# Fitting a minibinder to an RNase H domain

The starting design is a 63-residue minibinder that sits over a surface loop of its target, an RNase H type-1 domain-containing protein. Its first and third helices meet that loop, while its tail reaches across to the neighbouring target helices. Every structure and outcome here comes from computation, and none has been measured.

Target sequence: MKIRIEWYYQLPKGKMTYFMKSEFMLLKEVLLLSDDLEKSGRLKSIEYYDEDDRSWTKKELIKLSKIHETEPQDVRIYVDGGFDKKSKLAGLGIVIYFTQHKKNWRIRRNEQIEYIADNNEAELAAMHLALQMLEEEEVRHQTITFYSDSQVAVNQASGEWPSYEDHYNLWLNKIDELKQKLKLTCEFIQIDRKENKEADQLANQALAGIEISGKKETSS

Starting binder: MSLEKLDQFFPYARDKLPDDERIQELYDEFQRVSDDAGKREIGAKLFEYLRENFPGFRLRRPR

Computed backbone of the complex, before any changes:
């Protein structure tokens, strides 16, 4: 989560106040800067804004910072959707990396799903399943990064391309609803297929009827 | 939509409907035009065509 500040700075001997704006910075960084400004004795007023221009009090930001110390941070998600034309089944593969309590974690899950029309629908369904996994882990109020080897899915989910097929729009609406519910900012990044092997394998295992669900600490 | 993203989307739209003569005509024209304003006009024609023929058409941008 990133916060910017707007403040009025007052010179010690002058009647003049100056209006100041900051760049967006990490929540902990803005609290350090705020404390430094308060210590100066020259801070007349200060306002805190997030990337959606929502205003926050300092007390709220301190509370949120303490919650973030115990919750998953630096969340990175790899997705892959495999589609079998004969059965009309999809295999969804999800890998989530994050840090929590100064440890590195990996969650792996796959799922077989019915009534899927093509590979792109399977990819979007995998993105939605990943958001459901974040809901289960109580991940909220942060920026997360999705990695996918699909140009189409990445551009549809990020909104860079129009969408005009109803079955894609159905999944995109589910993705948007869950993002908003969890107060997430999602970045979507296209990667090479060779960089997505674990998600691809999980998707293939799902198509083969092999269920995987697990959470493990990883070495750095 | 940026011209870079339009360059990526146009081949996708053509390949999705390979028998659609109008999309193919617009794609061919898009490839021939060199100026940015001309490319944007052709892109607008593609979006209008898609909007008229696909009731689910939408261009969503995260706010």
């Amino acid at each position: 989560m990133k916060i910017r500040i707007e403040w009025y700075y007052q010179l010690p001997k002058g009647k003049m106040t100056y209006f100041m704006k900051s760049e967006f910075m990490l929540l902990k960084e803005v609290l350090l800067l705020s404390d430094d400004l308060e210590k100066s004795g020259r801070l007349k007023s200060i306002e805190y804004y997030d990337e959606d221009d929502r205003s926050w009090t300092k007390k709220e930001l301190i509370k949120l910072s303490k919650i973030h110390e115990t919750e998953p941070q630096d969340v990175r998600i790899y997705v892959d959707g495999g589609f079998d034309k004969k059965s009309k089944l999809a295999g969804l593969g999800i890998v989530i990396y994050f840090t929590q309590h100064k440890k590195n974690w990996r969650i792996r899950r796959n799922e077989q799903i019915e009534y899927i029309a093509d590979n792109n629908e399977a990819e979007l369904a995998a993105m939605h399943l990943a958001l459901q996994m974040l809901e289960e882990e109580e991940v909220r109020h942060q920026t997360i990064t999705f990695y996918s080897d699909s140009q189409v899915a990445v551009n549809q989910a990020s909104g860079e391309w129009p969408s005009y097929e109803d079955h894609y729009n159905l999944w995109l609406n589910k993705i948007d609803e869950l993002k908003q519910k969890l107060k997430l900012t999602c970045e979507f990044i296209q990667i090479d297929r060779k960089e997505n092997k674990e998600a691809d394998q999980l998707a293939n295992q799902a198509l083969a009827g092999i269920e995987i669900s697990g959470k493990k600490e990883t070495s750095s | 939509m940026s011209l870079e993203k339009l360059d990526q989307f146009f081949p996708y739209a053509r390949d999705k409907l390979p028998d659609d003569e109008r999309i193919q005509e617009l794609y061919d024209e898009f490839q021939r035009v060199s100026d940015d304003a001309g490319k944007r006009e052709i892109g607008a024609k593609l979006f209008e065509y898609l909007r008229e023929n696909f009731p689910g058409f939408r261009l969503r941008r995260p706010r």

The target's loop presents Trp161, Pro162 and Tyr164 to a group of aromatic and leucine side chains on the binder. In the binder's tail, Gly56, Arg58 and Arg60 add hydrogen bonds. Throughout, replacements are in the binder, and residues numbered above 63 belong to the target. Each trial starts from the best design so far, the incumbent.

## 1. Positions 9, 58 and 59

Phenylalanine 9 goes to leucine, arginine 58 to asparagine and leucine 59 to valine. Phe9 rests on Trp161, Pro162 and Tyr164, Arg58 hydrogen-bonds to Asn173 and pairs backbones with Ser163, and Leu59 touches Pro162. Is binding weaker or stronger?

Much weaker, the prediction says, with no reliable bound arrangement. The smaller side chains may leave gaps, though none can be blamed individually.

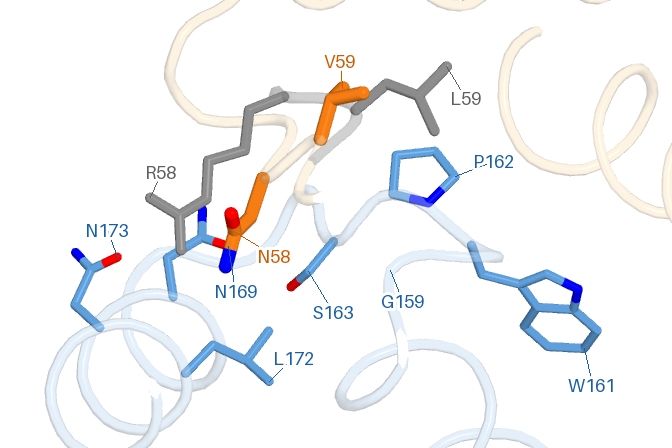
Arginine 58 to asparagine and leucine 59 to valine, with old side chains in gray, new ones in orange and target residues including Pro162, Ser163 and Asn173 in blue. The close-ups each come from a single predicted structure, whose polar contacts are dashed; a bond that most other predictions lack is treated as absent in the text.

## 2. Position 60

Arg60 hydrogen-bonds to the backbone of Gln156 and Ala157, leans on Leu172 and forms a salt bridge with Asp176, close to the like-charged Lys179. What does arginine 60 to lysine do to the bound state?

The modelled complex is greatly destabilised, and the binder has no dependable placement. Lysine keeps the charge, so the likely loss is arginine's flat guanidinium group, which can donate hydrogen bonds in several directions.

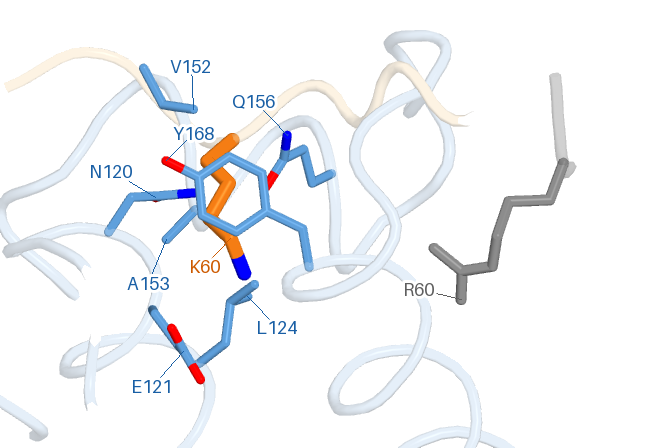
Arginine 60 to lysine, overlaid on the incumbent's pose, with target Val152, Gln156 and Tyr168.

## 3. Positions 5, 54 and 58

This trial takes lysine 5 to histidine, phenylalanine 54 to leucine and arginine 58 to isoleucine. Lys5 hydrogen-bonds to Asn155 and lies against Glu160, Phe54 meets Tyr164, and Arg58 holds Ser163 and Asn173. Tighter, looser or the same?

Far looser, as computed, with no clear docking position. Isoleucine cannot make a side-chain hydrogen bond to Asn173, but the other replacements may matter as much.

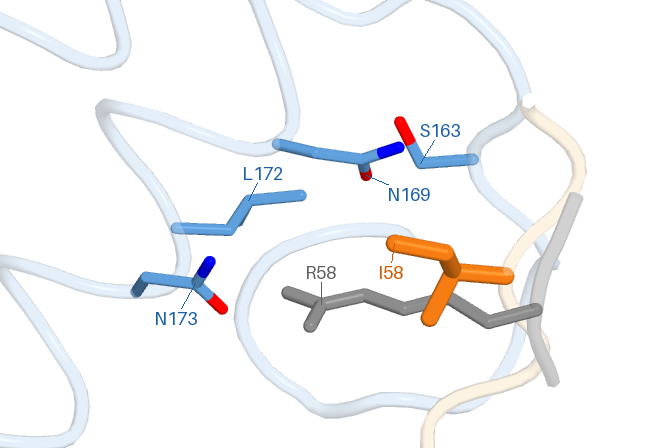
Arginine 58 to isoleucine, with target Ser163, Asn169 and Asn173.

## 4. Positions 5, 59 and 63

Lys5 reaches Asn155 and Glu160, Leu59 sits on Pro162, and Arg63 grazes the target's Asp52. Does changing lysine 5 to arginine, leucine 59 to arginine and arginine 63 to alanine make a poorer binder?

Yes, it is predicted to be much poorer, and its position becomes uncertain. A charge beside the nonpolar ring of Pro162 is one possible cause.

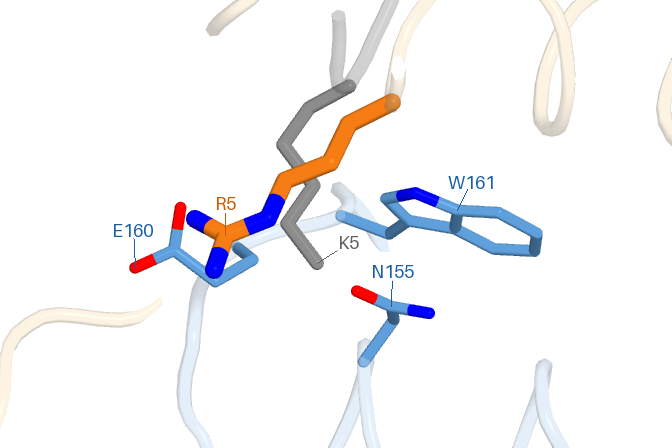
Lysine 5 to arginine, with target Asn155, Glu160 and Trp161.

## 5. Positions 9, 50 and 60

Phenylalanine 9, leucine 50 and arginine 60 all go to tyrosine. Phe9 covers the rings of the target's loop, Leu50 touches Tyr164, and Arg60 links Gln156, Ala157 and Asp176. Does this favour or disfavour binding?

It strongly disfavours predicted binding, and no convincing complex forms. Losing Arg60 could be enough, given trial 2, and extra bulk around Tyr164 may contribute.

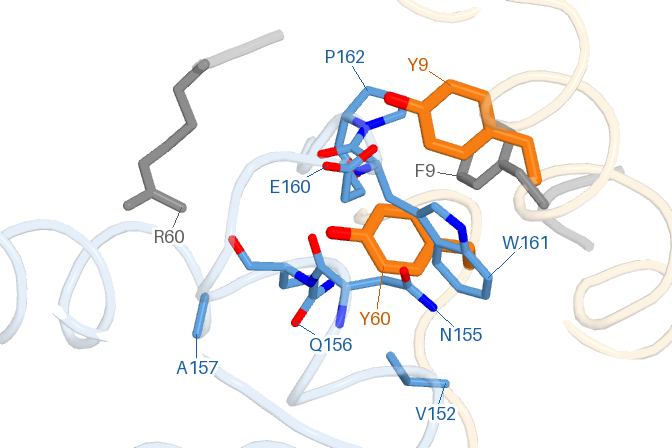
Arginine 60 and phenylalanine 9 to tyrosine, overlaid on the incumbent's pose, with target Gln156, Ala157 and Trp161.

## 6. Positions 5, 61 and 63

Next come lysine 5 to glutamine, arginine 61 to methionine and arginine 63 to tyrosine. Lys5 engages Asn155 and Glu160, whereas Arg61 has no lasting partner and Arg63 only brushes target Asp52. How does this variant bind compared with the incumbent?

It is expected to bind far more weakly, without a well-defined position. Each replacement removes a positive charge, which may matter near the target's acidic loop, but the cause is unresolved.

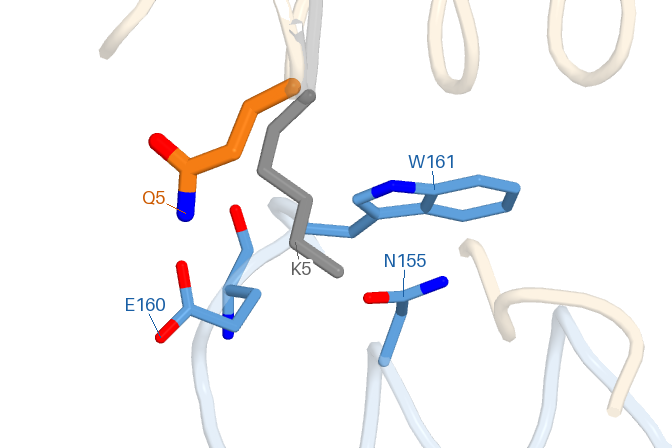
Lysine 5 to glutamine, overlaid on the incumbent's pose, with target Asn155, Glu160 and Trp161.

## 7. Positions 47, 57 and 60

Phe47 and Phe57 both press on Pro162, Phe57 also meets Tyr164, and Arg60 bonds to Gln156, Ala157 and Asp176. Is the binder weaker or stronger with phenylalanine 47 to methionine, phenylalanine 57 to glutamine and arginine 60 to tyrosine?

Weaker, by prediction, and its contacts are too uncertain to read. Removing Arg60 is again a plausible cause, as is putting a polar group against Pro162.

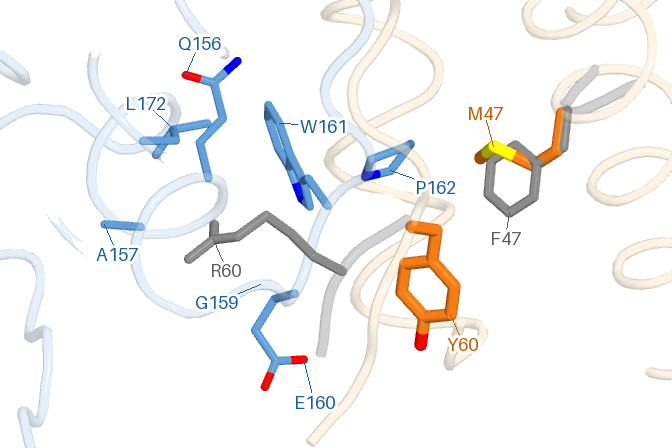
Arginine 60 to tyrosine and phenylalanine 47 to methionine, overlaid on the incumbent's pose, with target Gln156, Pro162 and Leu172.

## 8. Positions 12, 13 and 57

Tyrosine 12 goes to isoleucine, alanine 13 to phenylalanine and phenylalanine 57 to serine. Tyr12 lies on Val152 and Trp161, Ala13 just reaches Tyr164, and Phe57 spans Pro162 and Tyr164. How is the bound state affected?

It is heavily destabilised in the model, leaving no trustworthy arrangement. Stripping aromatic rings from around Trp161 and Pro162 probably costs packing that Phe13 cannot restore.

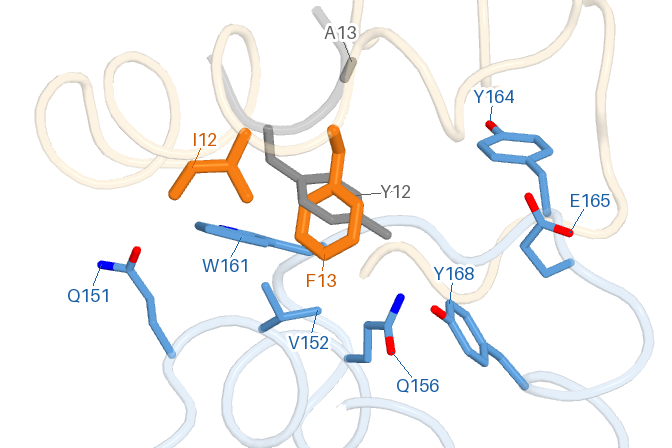
Tyrosine 12 to isoleucine and alanine 13 to phenylalanine, with target Val152, Trp161 and Tyr164.

## 9. Position 59

Leu59 rests against Pro162. Does leucine 59 to tyrosine give tighter, looser or unchanged binding?

Predicted binding is tighter, and this variant becomes the incumbent. Tyr59 reaches Trp161 as well as Pro162, suggesting that a broad ring suits their flat surfaces. Nearby, binder Arg58 gains contact with Ser163 and a salt bridge to Asp176, Pro62 trades Ser158 for Glu160, and Arg60 leaves Leu172.

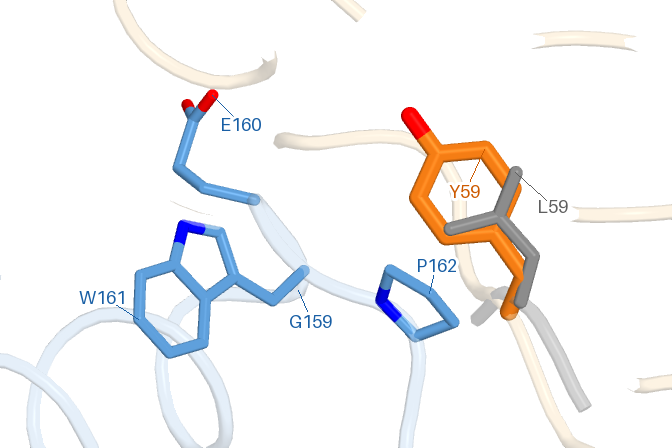
Leucine 59 to tyrosine, with target Trp161 and Pro162.

## 10. Positions 9, 57 and 63

The replacements are phenylalanine 9 to isoleucine, phenylalanine 57 to asparagine and arginine 63 to glutamate. Both phenylalanines touch Pro162 and Tyr164, Phe9 also touches Trp161, and Arg63 has no regular partner. Is this a poorer binder than the incumbent?

Yes, far poorer in the prediction, which cannot place it reliably. The lost rings are likelier causes than the change at the free end of the chain.

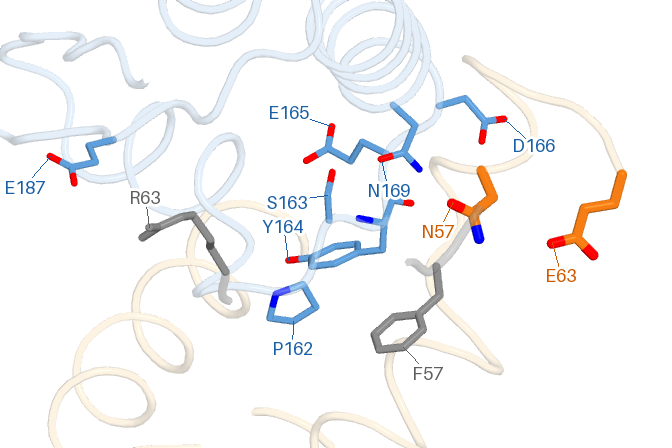
Phenylalanine 57 to asparagine and arginine 63 to glutamate, overlaid on the incumbent's pose, with target Pro162, Tyr164 and Glu187.

## 11. Positions 47, 50 and 61

Phe47 meets Pro162, Leu50 meets Tyr164, and Arg61 holds nothing consistently. Is binding favoured or disfavoured by phenylalanine 47 to methionine, leucine 50 to methionine and arginine 61 to glycine?

Modelled binding is favoured, and all three replacements carry forward. The methionines keep the same partners, while Gly61 makes a new backbone-to-backbone hydrogen bond with Gly159. Glycine's flexibility may allow that fit, although its contribution is not isolated. Elsewhere in the binder, Met1 shifts from Trp161 to Pro162, Leu17 picks up Tyr164 as Phe57 releases it, and Lys16 loses its salt bridge to Glu165.

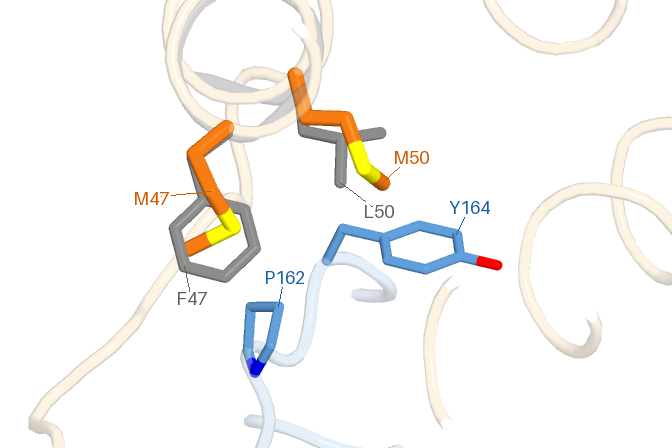
Phenylalanine 47 and leucine 50 to methionine, with target Pro162 and Tyr164.

## 12. Position 1

Met1 now lies against Pro162. With methionine 1 to tyrosine, how does binding compare with the incumbent's?

It is computed to be much weaker. Tyr1 finds no stable contact, perhaps because a rigid ring cannot settle where flexible methionine does. That loss alone hardly explains so large a drop.

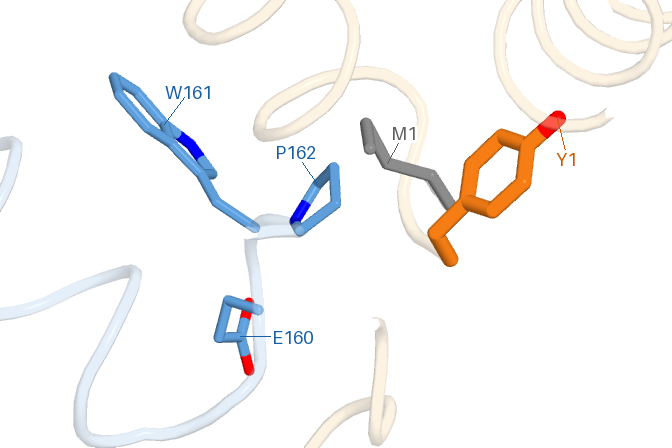
Methionine 1 to tyrosine, with target Glu160, Trp161 and Pro162.

## 13. Position 57

Phe57 still covers Pro162. Is the binder weaker or stronger with phenylalanine 57 to serine alone?

The prediction is much weaker binding. Ser57 touches Tyr164 instead, while binder Met1 returns from Pro162 to Trp161, Leu17 loses Tyr164 and Lys16 regains Glu165. A small polar side chain probably leaves Pro162 poorly enclosed.

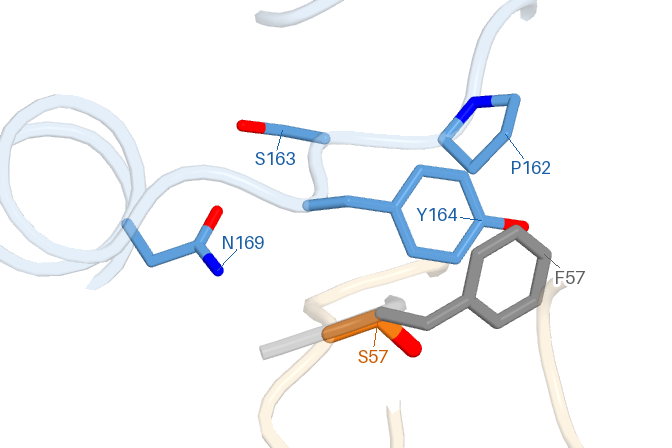
Phenylalanine 57 to serine, with target Pro162, Ser163 and Tyr164.

## 14. Positions 13, 44 and 63

Alanine 13 goes to leucine, alanine 44 to glutamate and arginine 63 to glutamine. None of the old residues keeps in contact with the target. What happens to the bound state?

It is predicted to be stabilised, making this the incumbent. Leu13 reaches Tyr164, Gln63 skims Ser158, Glu44 finds no steady partner, and Arg58 settles against Ser163. Extra hydrophobic cover for Tyr164 is a plausible reason, but the three replacements share the credit.

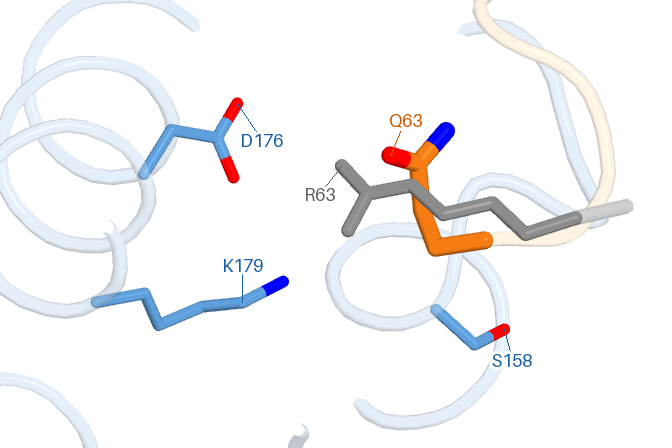
Arginine 63 to glutamine, with target Ser158, Asp176 and Lys179.

## 15. Position 63

Gln63 makes only glancing contact with Ser158. Does glutamine 63 to tyrosine leave binding tighter, looser or the same?

Looser, according to the model. Tyr63 has no persistent partner, and binder Arg58 no longer rests against Ser163. The bulky ring may disturb the tail, though the contacts do not show how.

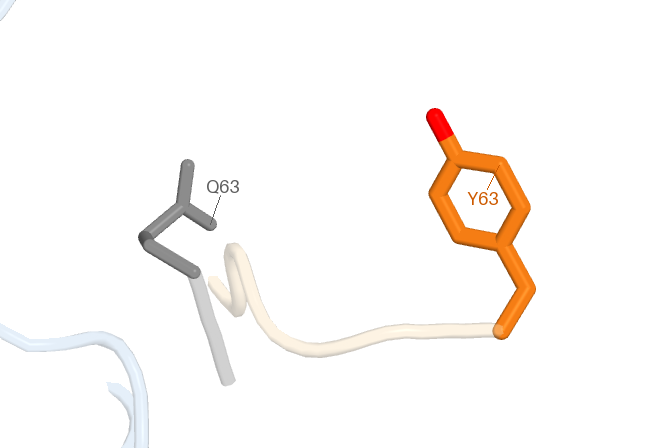
Glutamine 63 to tyrosine, with the incumbent overlaid on the new pose and no target residue near enough to draw.

## 16. Positions 9, 57 and 60

Phe9 sits on Trp161 and Pro162, Phe57 on Pro162, and Arg60 bonds to Gln156, Ala157 and Asp176. Do phenylalanine 9 to tyrosine, phenylalanine 57 to tyrosine and arginine 60 to asparagine give a poorer binder?

Yes, expected binding is far poorer, with no credible docked structure. Asparagine lacks arginine's reach and charge, which could explain the result whether or not the added hydroxyls fit.

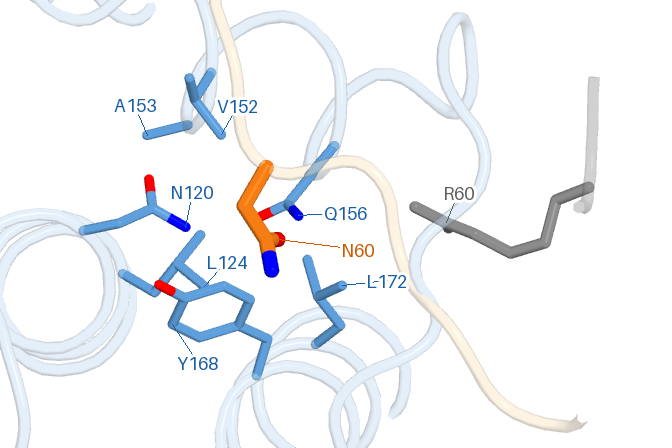
Arginine 60 to asparagine, overlaid on the incumbent's pose, with target Gln156, Tyr168 and Leu172.

## 17. Position 59

Tyr59 lies across Trp161 and Pro162. Does tyrosine 59 to glutamate favour or disfavour binding?

It disfavours computed binding. Glu59 scarcely reaches Pro162, binder Met47 loses that proline, and Arg58 gives up its Ser163 packing and Asp176 salt bridge. New contacts from Gln8 to Gln151 and Phe57 to Tyr164 do not compensate. A carboxylate seems a poor substitute for a ring on this nonpolar patch.

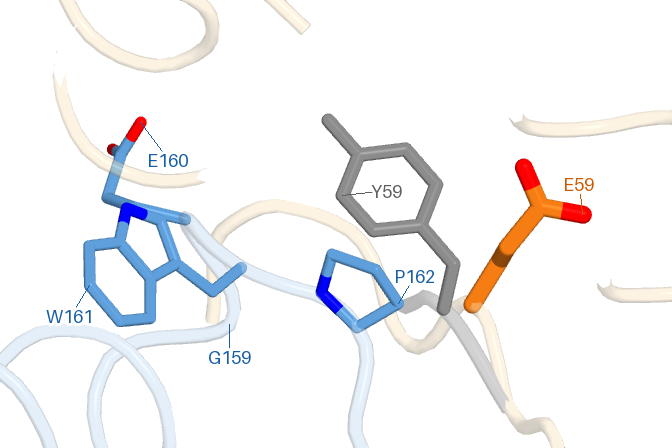
Tyrosine 59 to glutamate, with target Glu160, Trp161 and Pro162.

## What this target wants

The best design comes from trial 14 and is predicted to bind far better than the start, with a confidently modelled interface. It carries Tyr59 from trial 9, Met47, Met50 and Gly61 from trial 11, and Leu13, Glu44 and Gln63 from trial 14.

Final binder: MSLEKLDQFFPYLRDKLPDDERIQELYDEFQRVSDDAGKREIGEKLMEYMRENFPGFRYRGPQ

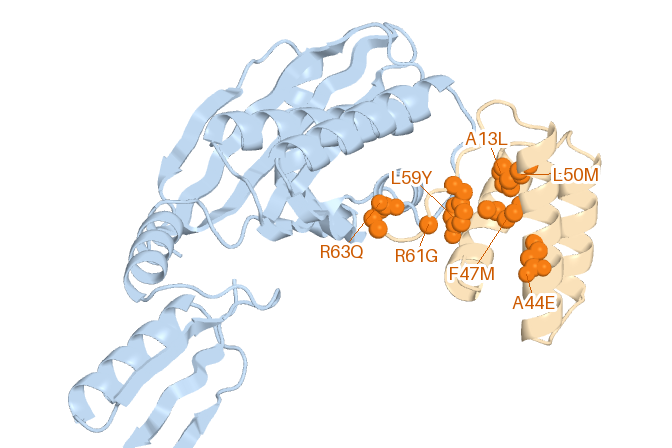
The final complex, with the target in pale blue, the binder in pale orange and side chains that differ from the start as orange spheres.

The predictions favour a hydrophobic cradle around the target's Trp161, Pro162 and Tyr164. The binder's aromatic Phe9, Tyr12 and Tyr59 cover the tryptophan, Met1, Met47 and Phe57 help enclose the proline, and Leu13, Leu17, Met50 and Phe54 surround the tyrosine. Single replacements support methionine at position 1 and rings at 57 and 59, while the other preferences rest on contacts and combined changes.

They also favour a tail secured by polar contacts: Arg60 to the Gln156 and Ala157 backbone, Arg58 and Arg60 to Asp176, and backbone hydrogen bonds from Gly56, Arg58 and Gly61. On the first helix, Lys5 supplies a hydrogen bond to Asn155.

On this computed evidence, avoid replacing Arg60, even with lysine, and avoid a small polar residue at 57, a charge at 59 or tyrosine at either end of the binder.